# A nanobody against DNA-directed RNA polymerase subunit alpha

The starting design was a nanobody (VHH) of 121 residues, for which modelling found no reliable seat on the target. That target was DNA-directed RNA polymerase subunit alpha, possibly just one domain of it. Every structure and outcome here is a computed view of the interface, and none is a laboratory measurement.

Target sequence: MMFAEVEMKLAQYAQWAGNPLRPLNFPGRSIYARAIPDTIDEDALPALSDEEARAVGNALLALKQHQPQSHRAIEARFFFRMADDEIGRRCGLGTRKRVHEIRQRGYAFLQGRLSV

Starting nanobody: EVQLVESGGGLVQPGGSLRLSCAASGSISSSDPMAWYRQAPGKGRELVAGIFSLGDTIYADSVKGRFTISRDNAKNTLYLQMNSLRPEDTAVYYCAFFGLADDSNPGYYYWGQGTLVTVSS

Modelled complex:
């Protein structure tokens, strides 16, 4: 996958941001299940340091300002746990293929900000 | 710290209505995304409705036209108005909140404890 490292950092960031100061009592699958292959345990993802998480978060803020469609698609994918066809229908971003393209554009932007 | 407290669940007949509330306490931004998820017994969690950081909303196909998500920024409260309820809407409903990083905050993500909705004769 062309942006596998960016996608992993986004999954790690969503996990880091959700590292709760409070109990997570949600039964069933983790909120990261759709962004991560089913065979990967979310608890097994390498933890981001606070410095790394801040860098990803700042890159996401820049993405929101510069490419709001890409930010929305990435937000839907990693935080709302939506699949691309779902994002296309519910967010008005077109087909699965178009959503994939929009996310790839966002990943390229993030890659440049994160020096990866 | 952020705490999320859901309320408004209960037993209702098919065709009835309920309004769920999720009161958020602590330091939150009015532009942070929020959502309602539900989980029926023995099934996976699903997104019911969400509000994006830019303010637009989404709905699961199964609830579109019947449910309305809204947010009262002055009260830091997320709502789910559920109309024309069906037995298949029976689930524990969870409020979720997550903020993105900014200059002051590294980001965060929180869940409520859930509120049970039972739609039954």
């Amino acid at each position: 996958m062309m942006f596998a490292e960016v996608e992993m950092k986004l999954a790690q960031y969503a996990q880091w941001a959700g590292n709760p100061l409070r109990p997570l009592n949600f039964p069933g699958r983790s909120i990261y299940a759709r962004a991560i292959p089913d065979t990967i345990d979310e608890d097994a993802l390498p933890a981001l340091s606070d410095e790394e998480a801040r860098a990803v978060g700042n890159a996401l803020l820049a993405l929101k300002q510069h490419q709001p469609q890409s930010h929305r698609a990435i937000e839907a994918r990693f935080f709302f746990r939506m699949a691309d066809d779902e994002i296309g229908r519910r967010c008005g971003l077109g087909t699965r293929k178009r959503v994939h393209e929009i996310r790839q554009r966002g990943y390229a932007f993030l890659q440049g900000r994160l020096s990866v | 710290e952020v705490q999320l407290v859901e309320s408004g669940g209960g037993l209702v007949q098919p065709g009835g209505s309920l309004r769920l509330s999720c009161a958020a306490s602590g330091s939150i931004s009015s532009s942070d995304p929020m959502a309602w998820y539900r989980q029926a017994p023995g099934k996976g969690r699903e997104l019911v409705a969400g509000i994006f950081s830019l303010g637009d909303t989404i709905y699961a196909d199964s609830v579109k036209g019947r449910f309305t998500i809204s947010r009262d920024n002055a009260k830091n409260t997320l709502y789910l108005q559920m109309n024309s309820l069906r037995p298949e809407d029976t689930a524990v409903y969870y409020c979720a909140f997550f903020g993105l990083a900014d200059d002051s905050n590294p980001g965060y993500y929180y869940w409520g404890q859930g509120t049970l909705v039972t739609v039954s004769s």

Residues are numbered sequentially along each chain, without an antibody numbering scheme. All mutations were in the nanobody's three binding loops, CDR1, CDR2 and CDR3. Each variant was built on the best design so far, called the parent, and its mutations were carried forward only if it was predicted to bind better.

## 1. P33A

P33A, in CDR1, tightened the predicted hold on the target relative to the starting design. The nanobody now had a defined position, with its Ala33 resting against target Phe80. Replacing proline frees the backbone and restores an amide hydrogen, which may have let the loop settle. This variant became the parent.

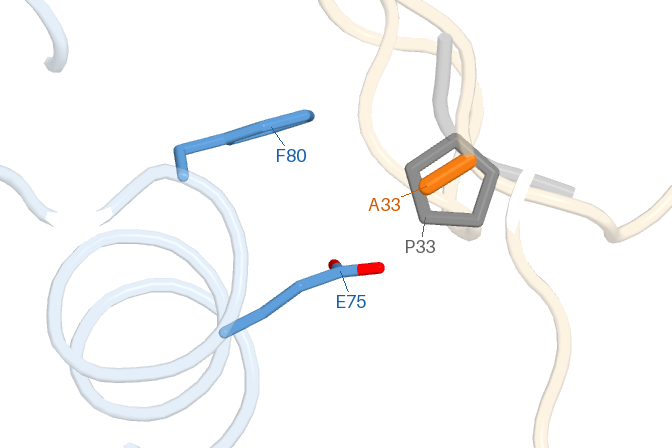
P33A near target Glu75 and Phe80, with the old side chain gray, the new one orange and the target's residues blue. The close-ups each come from a single predicted structure, whose polar contacts are dashed; some don't hold up in repeat predictions, and the text doesn't count them.

## 2. S31D and D102S

With S31D in CDR1 and D102S in CDR3, the nanobody was predicted to bind more tightly. Before and after, position 31 only grazed target Lys64, and position 102 only grazed target Arg54, Asn58 and Leu61. The visible gain was next door, where binder Asp103 formed a backbone hydrogen bond to target Asn58. Aspartate near Lys64 might also have been electrostatically favorable, but neither mutation could be credited alone. Both were carried forward.

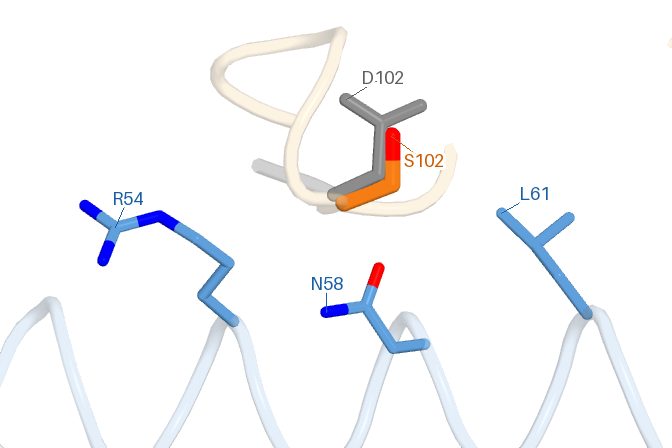
D102S beside target Arg54, Asn58 and Leu61.

## 3. F52Y and L100F

Between the parent and the F52Y/L100F variant, the better predicted binder was the parent, by far. Its Phe52, in CDR2, lay among target Arg72, Glu75, Ala76, Phe80 and Cys91, while its Leu100, in CDR3, met target Tyr13, Leu60, Leu61 and Phe79. The variant could not be placed reliably. Both mutations enlarged well-surrounded side chains, so crowding at either site was plausible.

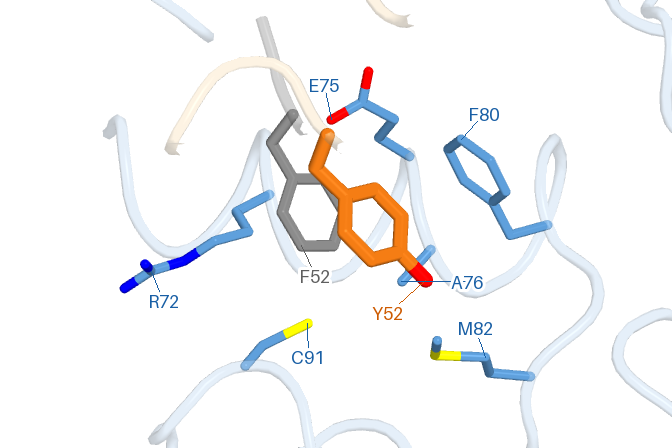
F52Y among target Arg72, Glu75, Ala76, Phe80, Met82 and Cys91.

## 4. S53E, L54Q and Y109A

S53E and L54Q in CDR2, with Y109A in CDR3, greatly hindered predicted binding, and no dependable arrangement remained. In the parent, Ser53 hydrogen-bonded to target Glu75 through side chain and backbone, and Leu54 leaned on target Lys64 and Pro68. Binder Tyr109 covered target Ala17, Gly18 and Asn19, with a hydrogen bond between its backbone and that of Ala17. Putting an acid beside Glu75, making position 54 polar or removing the ring could each have contributed.

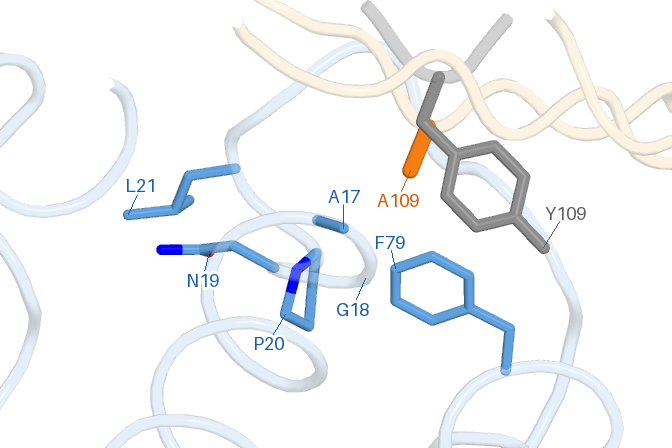
Y109A beside target residues Ala17 to Leu21 and Phe79.

## 5. G50R and Y109N

G50R in CDR2 and Y109N in CDR3 left the predicted hold far looser, with the nanobody's position uncertain. Its Gly50 had made no consistent target contact, but there may have been no room there for a long, charged arginine. Asparagine at 109 also lacked the broad ring that had covered target Ala17 to Asn19. The two effects could not be separated.

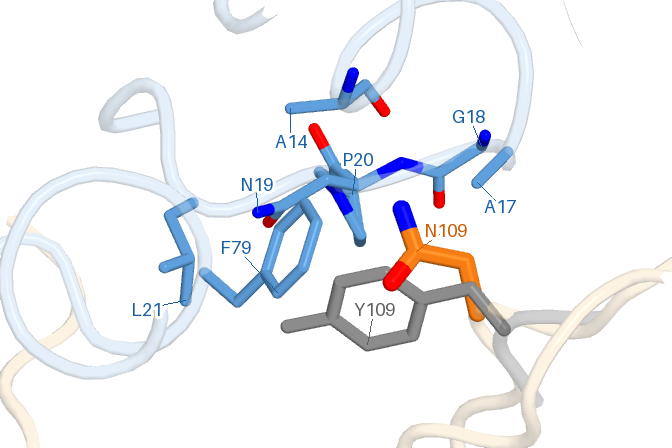
Y109N near target Ala14, Ala17 to Leu21 and Phe79, with the variant laid onto the parent's pose.

## 6. Y59F and G99A

Carrying Y59F in CDR2 and G99A in CDR3, the nanobody was expected to bind about as before. Binder Phe59 kept the backbone hydrogen bond to target Arg90, which did not require the tyrosine hydroxyl. Binder Ala99, like the glycine, merely brushed target Tyr13. These small changes appeared to be tolerated, but the parent was retained.

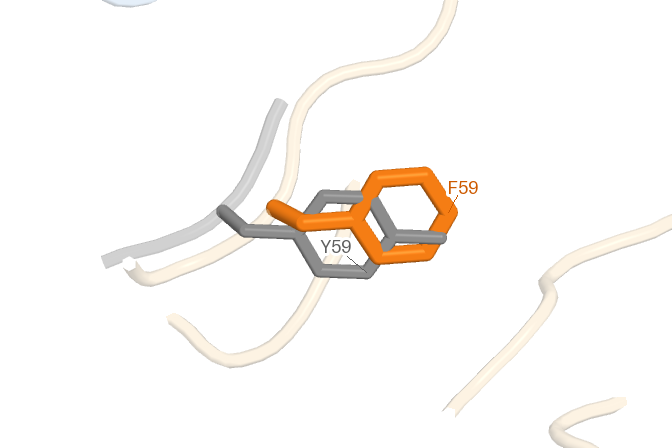
Y59F, with no target residue close enough to be drawn.

## 7. L100E, S102N and Y109H

Of the parent and a variant with L100E, S102N and Y109H, all in CDR3, the parent was the better predicted binder. The variant sat differently. Its Glu100 kept contact with target Phe79 and hydrogen-bonded to His71, but gave up Tyr13, Leu60 and Leu61 and approached the like charge of Glu75.

Binder Asn102 gained a backbone hydrogen bond to target Arg54 and contact with Asn58. Binder His109 kept the backbone bond to target Ala17 and added a bond to the backbone of Gly18. The new polar contacts probably failed to pay for placing a charge in a largely hydrophobic site.

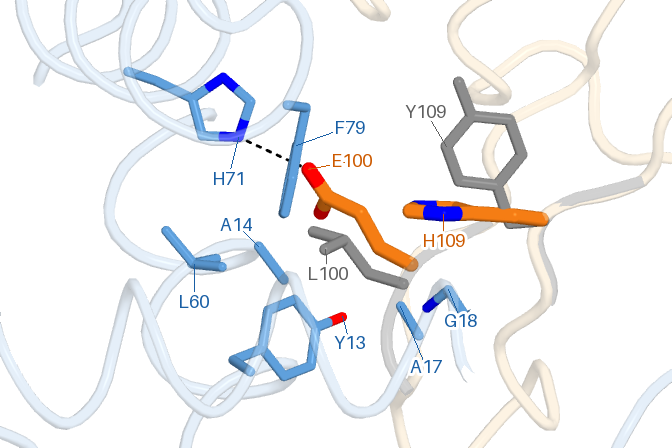
Y109H and L100E near target Tyr13, Ala17, Gly18, Leu60, His71 and Phe79, with the parent laid onto the new pose.

## 8. D56E, A101I and S102G

D56E in CDR2, with A101I and S102G in CDR3, severely hindered predicted binding. Binder Glu56 preserved the salt bridge to target Arg72, and position 102 remained at the fringe. Binder Ile101 kept alanine's backbone hydrogen bond to target Tyr13 and its contacts with Tyr13 and Trp16, while also reaching Ala53 and Arg54. The contacts did not explain the loss, although a tight fit at 101 or a floppier loop with Gly102 was possible.

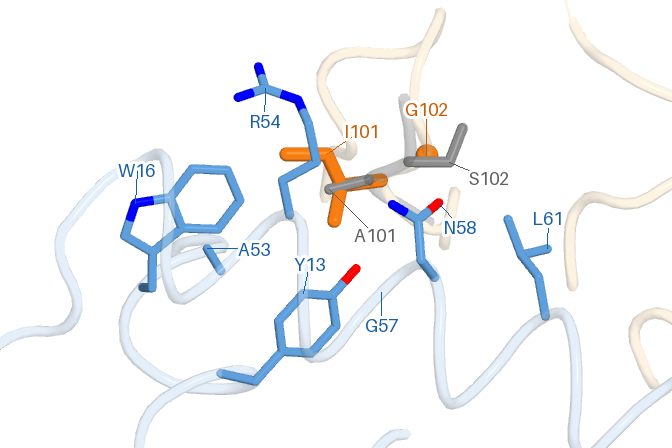
A101I and S102G near target Tyr13, Trp16, Ala53, Arg54, Asn58 and Leu61.

## 9. I51F and G99W

I51F in CDR2 and G99W in CDR3 made the modelled hold much looser. Like the residues they replaced, Phe51 only skimmed target Phe80 and Trp99 only skimmed target Tyr13. Meanwhile, binder Ala101 lost its contact with target Trp16. The added bulk bought no new interface and may have distorted the loops.

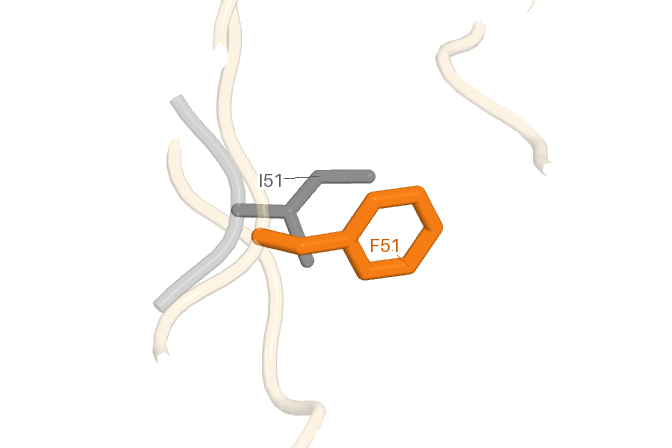
I51F, with no target residue near enough to be shown.

## 10. F98L, L100A and Y109I

With F98L, L100A and Y109I in CDR3, the nanobody was predicted to bind far more loosely and had no settled position. Its Phe98 had lain against target Phe80, Leu100 had occupied the site around target Leu61 and Phe79, and Tyr109 had covered target Ala17 to Asn19. All the replacements were nonpolar but smaller, suggesting that hydrophobicity without a matching shape was insufficient.

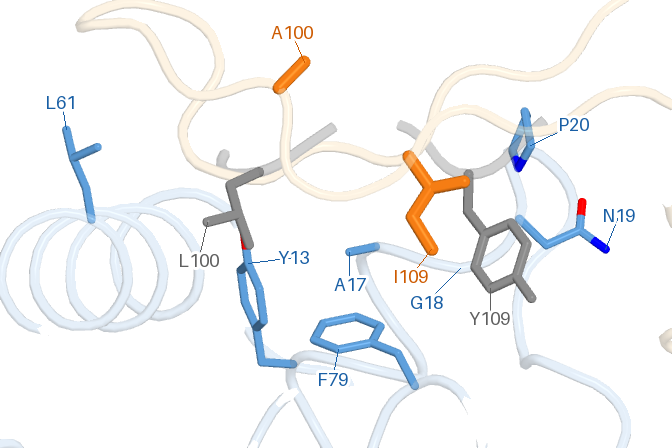
Y109I and L100A near target Tyr13, Ala17, Gly18, Asn19, Leu61 and Phe79.

## 11. F52Y

Between the parent and the single CDR2 mutant F52Y, the predictions strongly favored the parent. One added hydroxyl was enough to leave the nanobody without a reliable seat. The pocket formed by target Arg72, Glu75, Ala76, Phe80 and Cys91 seemed to fit phenylalanine closely, perhaps leaving no room to bury a polar tip. This mutation alone could have accounted for the loss in variant 3.

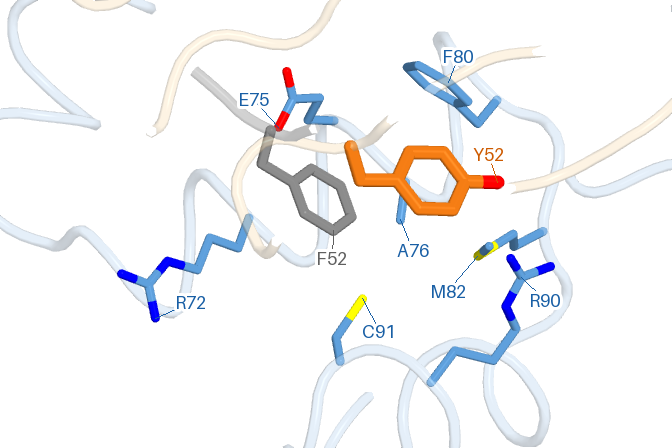
F52Y amid target Arg72, Glu75, Ala76, Phe80, Met82, Arg90 and Cys91.

## 12. L100F

On its own, L100F in CDR3 hindered predicted binding, though less than F52Y had. The ring touched target Tyr13 and Phe79 but lost leucine's contacts with Leu60 and Leu61, and binder Tyr109 parted from target Asn19. Elsewhere, binder Asp31 gained a salt bridge to target Lys64, binder Ser53 a backbone hydrogen bond to that lysine, and binder Ala101 contact with target Arg54. These gains did not compensate, suggesting that a flat ring fitted the site less well than a branched aliphatic chain.

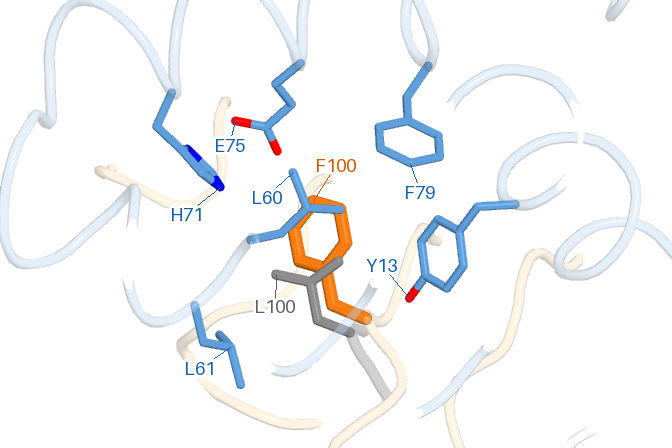
L100F among target Tyr13, Leu60, Leu61, His71, Glu75 and Phe79.

## 13. G50Y, L54M and T57W

G50Y, L54M and T57W, all in CDR2, left the predicted hold far looser and the placement unresolved. Neither Gly50 nor Thr57 had touched the target consistently, so large rings there may have disturbed the loop itself. Methionine also replaced the branched leucine that had rested on target Lys64 and Pro68, but its share in the loss was unknown.

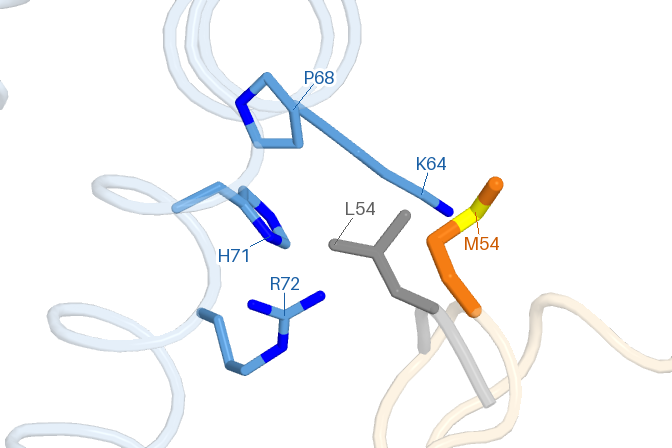
L54M near target Lys64, Pro68, His71 and Arg72, with the variant laid onto the parent's pose.

## 14. A101D

With A101D alone in CDR3, the nanobody was expected to bind far more weakly, and no convincing complex emerged. Its Ala101 had nestled against target Tyr13 and Trp16, making a backbone hydrogen bond to Tyr13. A carboxylate would probably have had to shed water against those rings, a cost that nearby target Arg54 apparently did not offset.

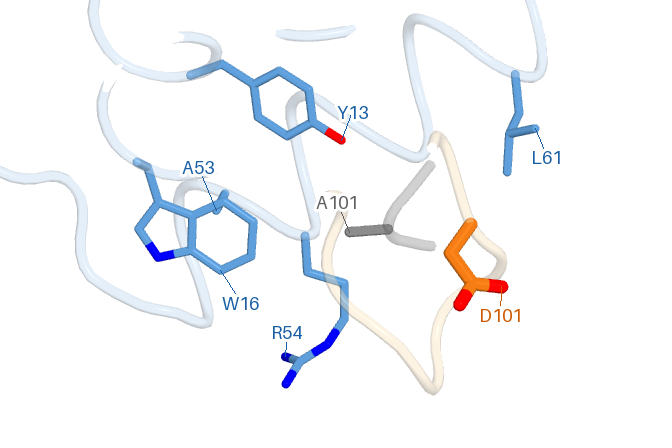
A101D near target Tyr13, Trp16, Ala53, Arg54 and Leu61.

## 15. L54I, L100I and Y109F

Of the parent and a variant with L54I in CDR2 and L100I and Y109F in CDR3, the better predicted binder was the variant, by far. The nanobody shifted on the target. Its Ile54 kept target Lys64 and Pro68 and added Arg72, while Ile100 kept target Leu61 and Phe79 but exchanged Tyr13 and Leu60 for Gly57. Binder Phe109 retained target Ala17 and Gly18, including the backbone bond to Ala17, and traded Asn19 for Ala14 and Phe79.

Binder Asp31 also formed a salt bridge with target Lys64, binder Ser53 came against that lysine, and binder Ala33 met target Glu75. Reshaping nonpolar surfaces at nearly constant size seemed to allow a closer overall fit, though no mutation could be singled out. This variant became the parent.

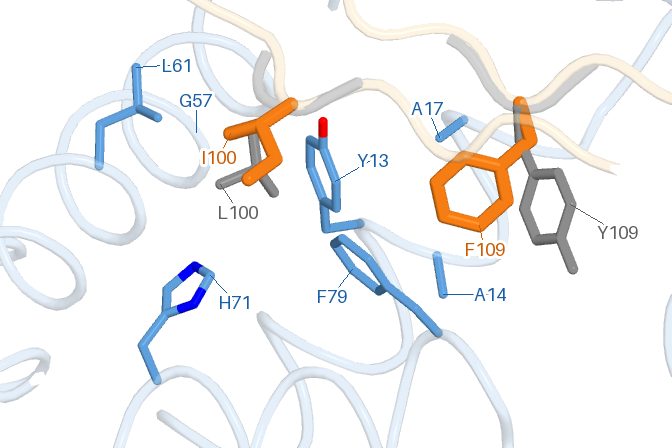
Y109F and L100I near target Tyr13, Ala14, Ala17, Gly57, Leu61 and Phe79, with the previous parent laid onto the new pose.

## 16. F52W, N105W and F109V

F52W in CDR2, with N105W and F109V in CDR3, greatly hindered predicted binding. The nanobody moved, and its Trp52 reached target Met82 and hydrogen-bonded to Glu75 but lost Phe80. Binder Val109 touched only target Ala17, without the backbone bond. Binder Trp105, at a previously unengaged position, and Pro106 gained contact with target Trp16. However, the recently acquired contacts of binder Asp31, Ala33 and Ser53 disappeared. Extra contact at the edge apparently could not replace a good fit at 52 and 109.

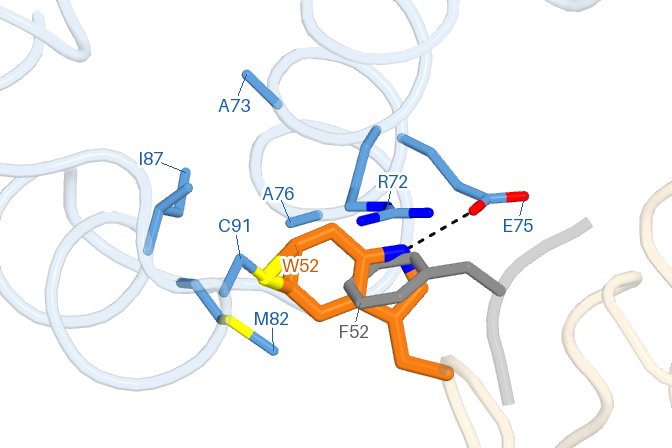
F52W among target Arg72, Ala73, Glu75, Ala76, Met82, Ile87 and Cys91.

## 17. G50T, Y59E and F98L

G50T and Y59E in CDR2, with F98L in CDR3, left the computed hold much looser. In a shifted complex, binder Thr50 pressed on target Phe80, which glycine had only grazed. Binder Leu98 kept target Phe79 but exchanged Phe80 for Glu75, and binder Glu59, like the tyrosine, scarcely reached target Arg90.

Binder Asp31 gained a backbone hydrogen bond to target Lys64, but binder Ala33 left target Glu75. The backbone bonds from binder Gly99 to target Tyr13 and from binder Ala101 to target Asn58 were also lost. Repacking around Phe80 may have pulled CDR3 out of alignment.

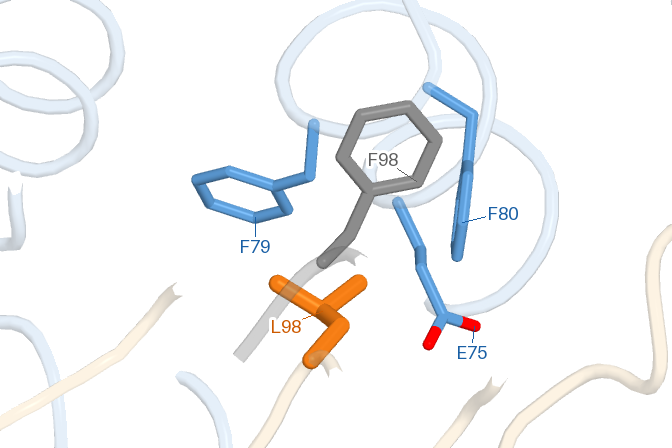
F98L beside target Glu75, Phe79 and Phe80.

## 18. I100L and Y108K

With I100L and Y108K in CDR3, the nanobody was predicted to bind far more loosely. Leu100 resumed its earlier contacts with target Tyr13, Leu60, Leu61 and Phe79. Binder Tyr108 had lain against target Trp16 and Arg22, whereas Lys108 touched Trp16 and Ala17, hydrogen-bonded to the Trp16 backbone and lost Arg22. Binder Trp111 newly reached target Pro20. Replacing a ring with a positive charge near an arginine was a plausible cost, but the return to leucine could also have mattered.

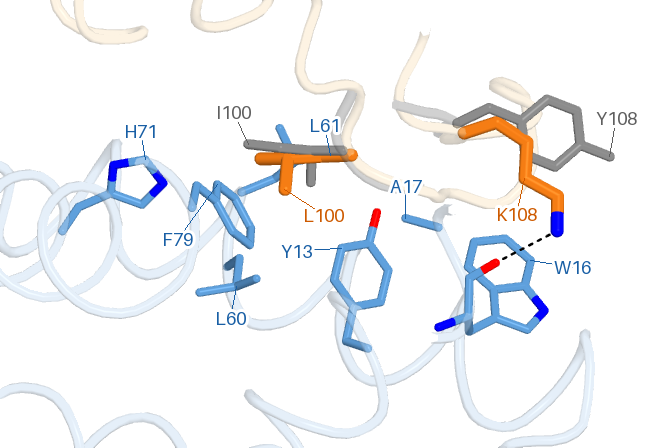
I100L and Y108K near target Tyr13, Trp16, Ala17, Leu60, Leu61 and Phe79.

## The final design and what the target favored

The best design was variant 15, which differed from the start by S31D, P33A, L54I, L100I, D102S and Y109F. It had a confidently modelled interface and was predicted to bind far better than the starting nanobody.

Final nanobody: EVQLVESGGGLVQPGGSLRLSCAASGSISSDDAMAWYRQAPGKGRELVAGIFSIGDTIYADSVKGRFTISRDNAKNTLYLQMNSLRPEDTAVYYCAFFGIASDSNPGYFYWGQGTLVTVSS

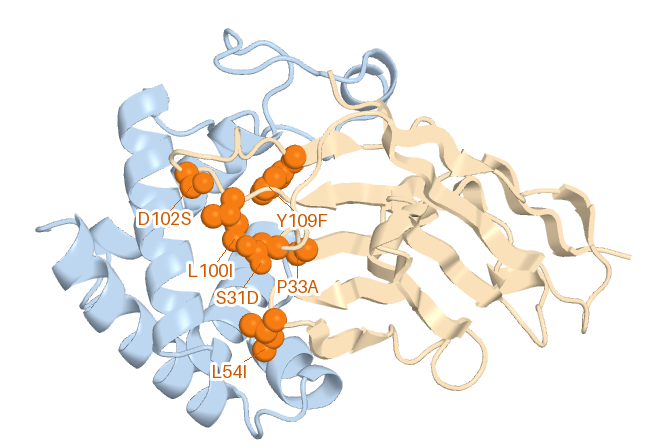
The whole final complex, with the target pale blue, the nanobody pale orange and the side chains that differ from the start as orange spheres.

The predictions favored closely fitted nonpolar side chains around target Phe79 and Phe80. The clearest preferences, each isolated by a single mutation, were for binder alanine over proline at 33, phenylalanine over tyrosine at 52, leucine over phenylalanine at 100 and alanine over aspartate at 101. Combined mutations further pointed to isoleucine at 54 and 100, phenylalanine at 98 and 109, and tyrosine at 108 against target Trp16 and Arg22.

Polar contacts framed this core in the model. Binder Asp31, Asp56 and Asp61 paired with target Lys64, Arg72 and Arg89, respectively, and binder Ser53 hydrogen-bonded to target Glu75. The CDR3 backbone bonded to target Tyr13, Ala17 and Asn58. Among positions never mutated, binder Leu47 and Ile58 lay against target Met82, and binder Tyr37 bonded to the backbone of target Phe80.

The predictions disfavored variants with charge at binder positions 100 and 101, a larger ring at 52, or no aromatic ring at 98, 108 or 109. Bulk at 50, 51, 57 or 99 also accompanied losses, though always alongside other mutations. New contacts alone were a poor guide, and the largest predicted gain came from changing the shape of nonpolar contacts already in place.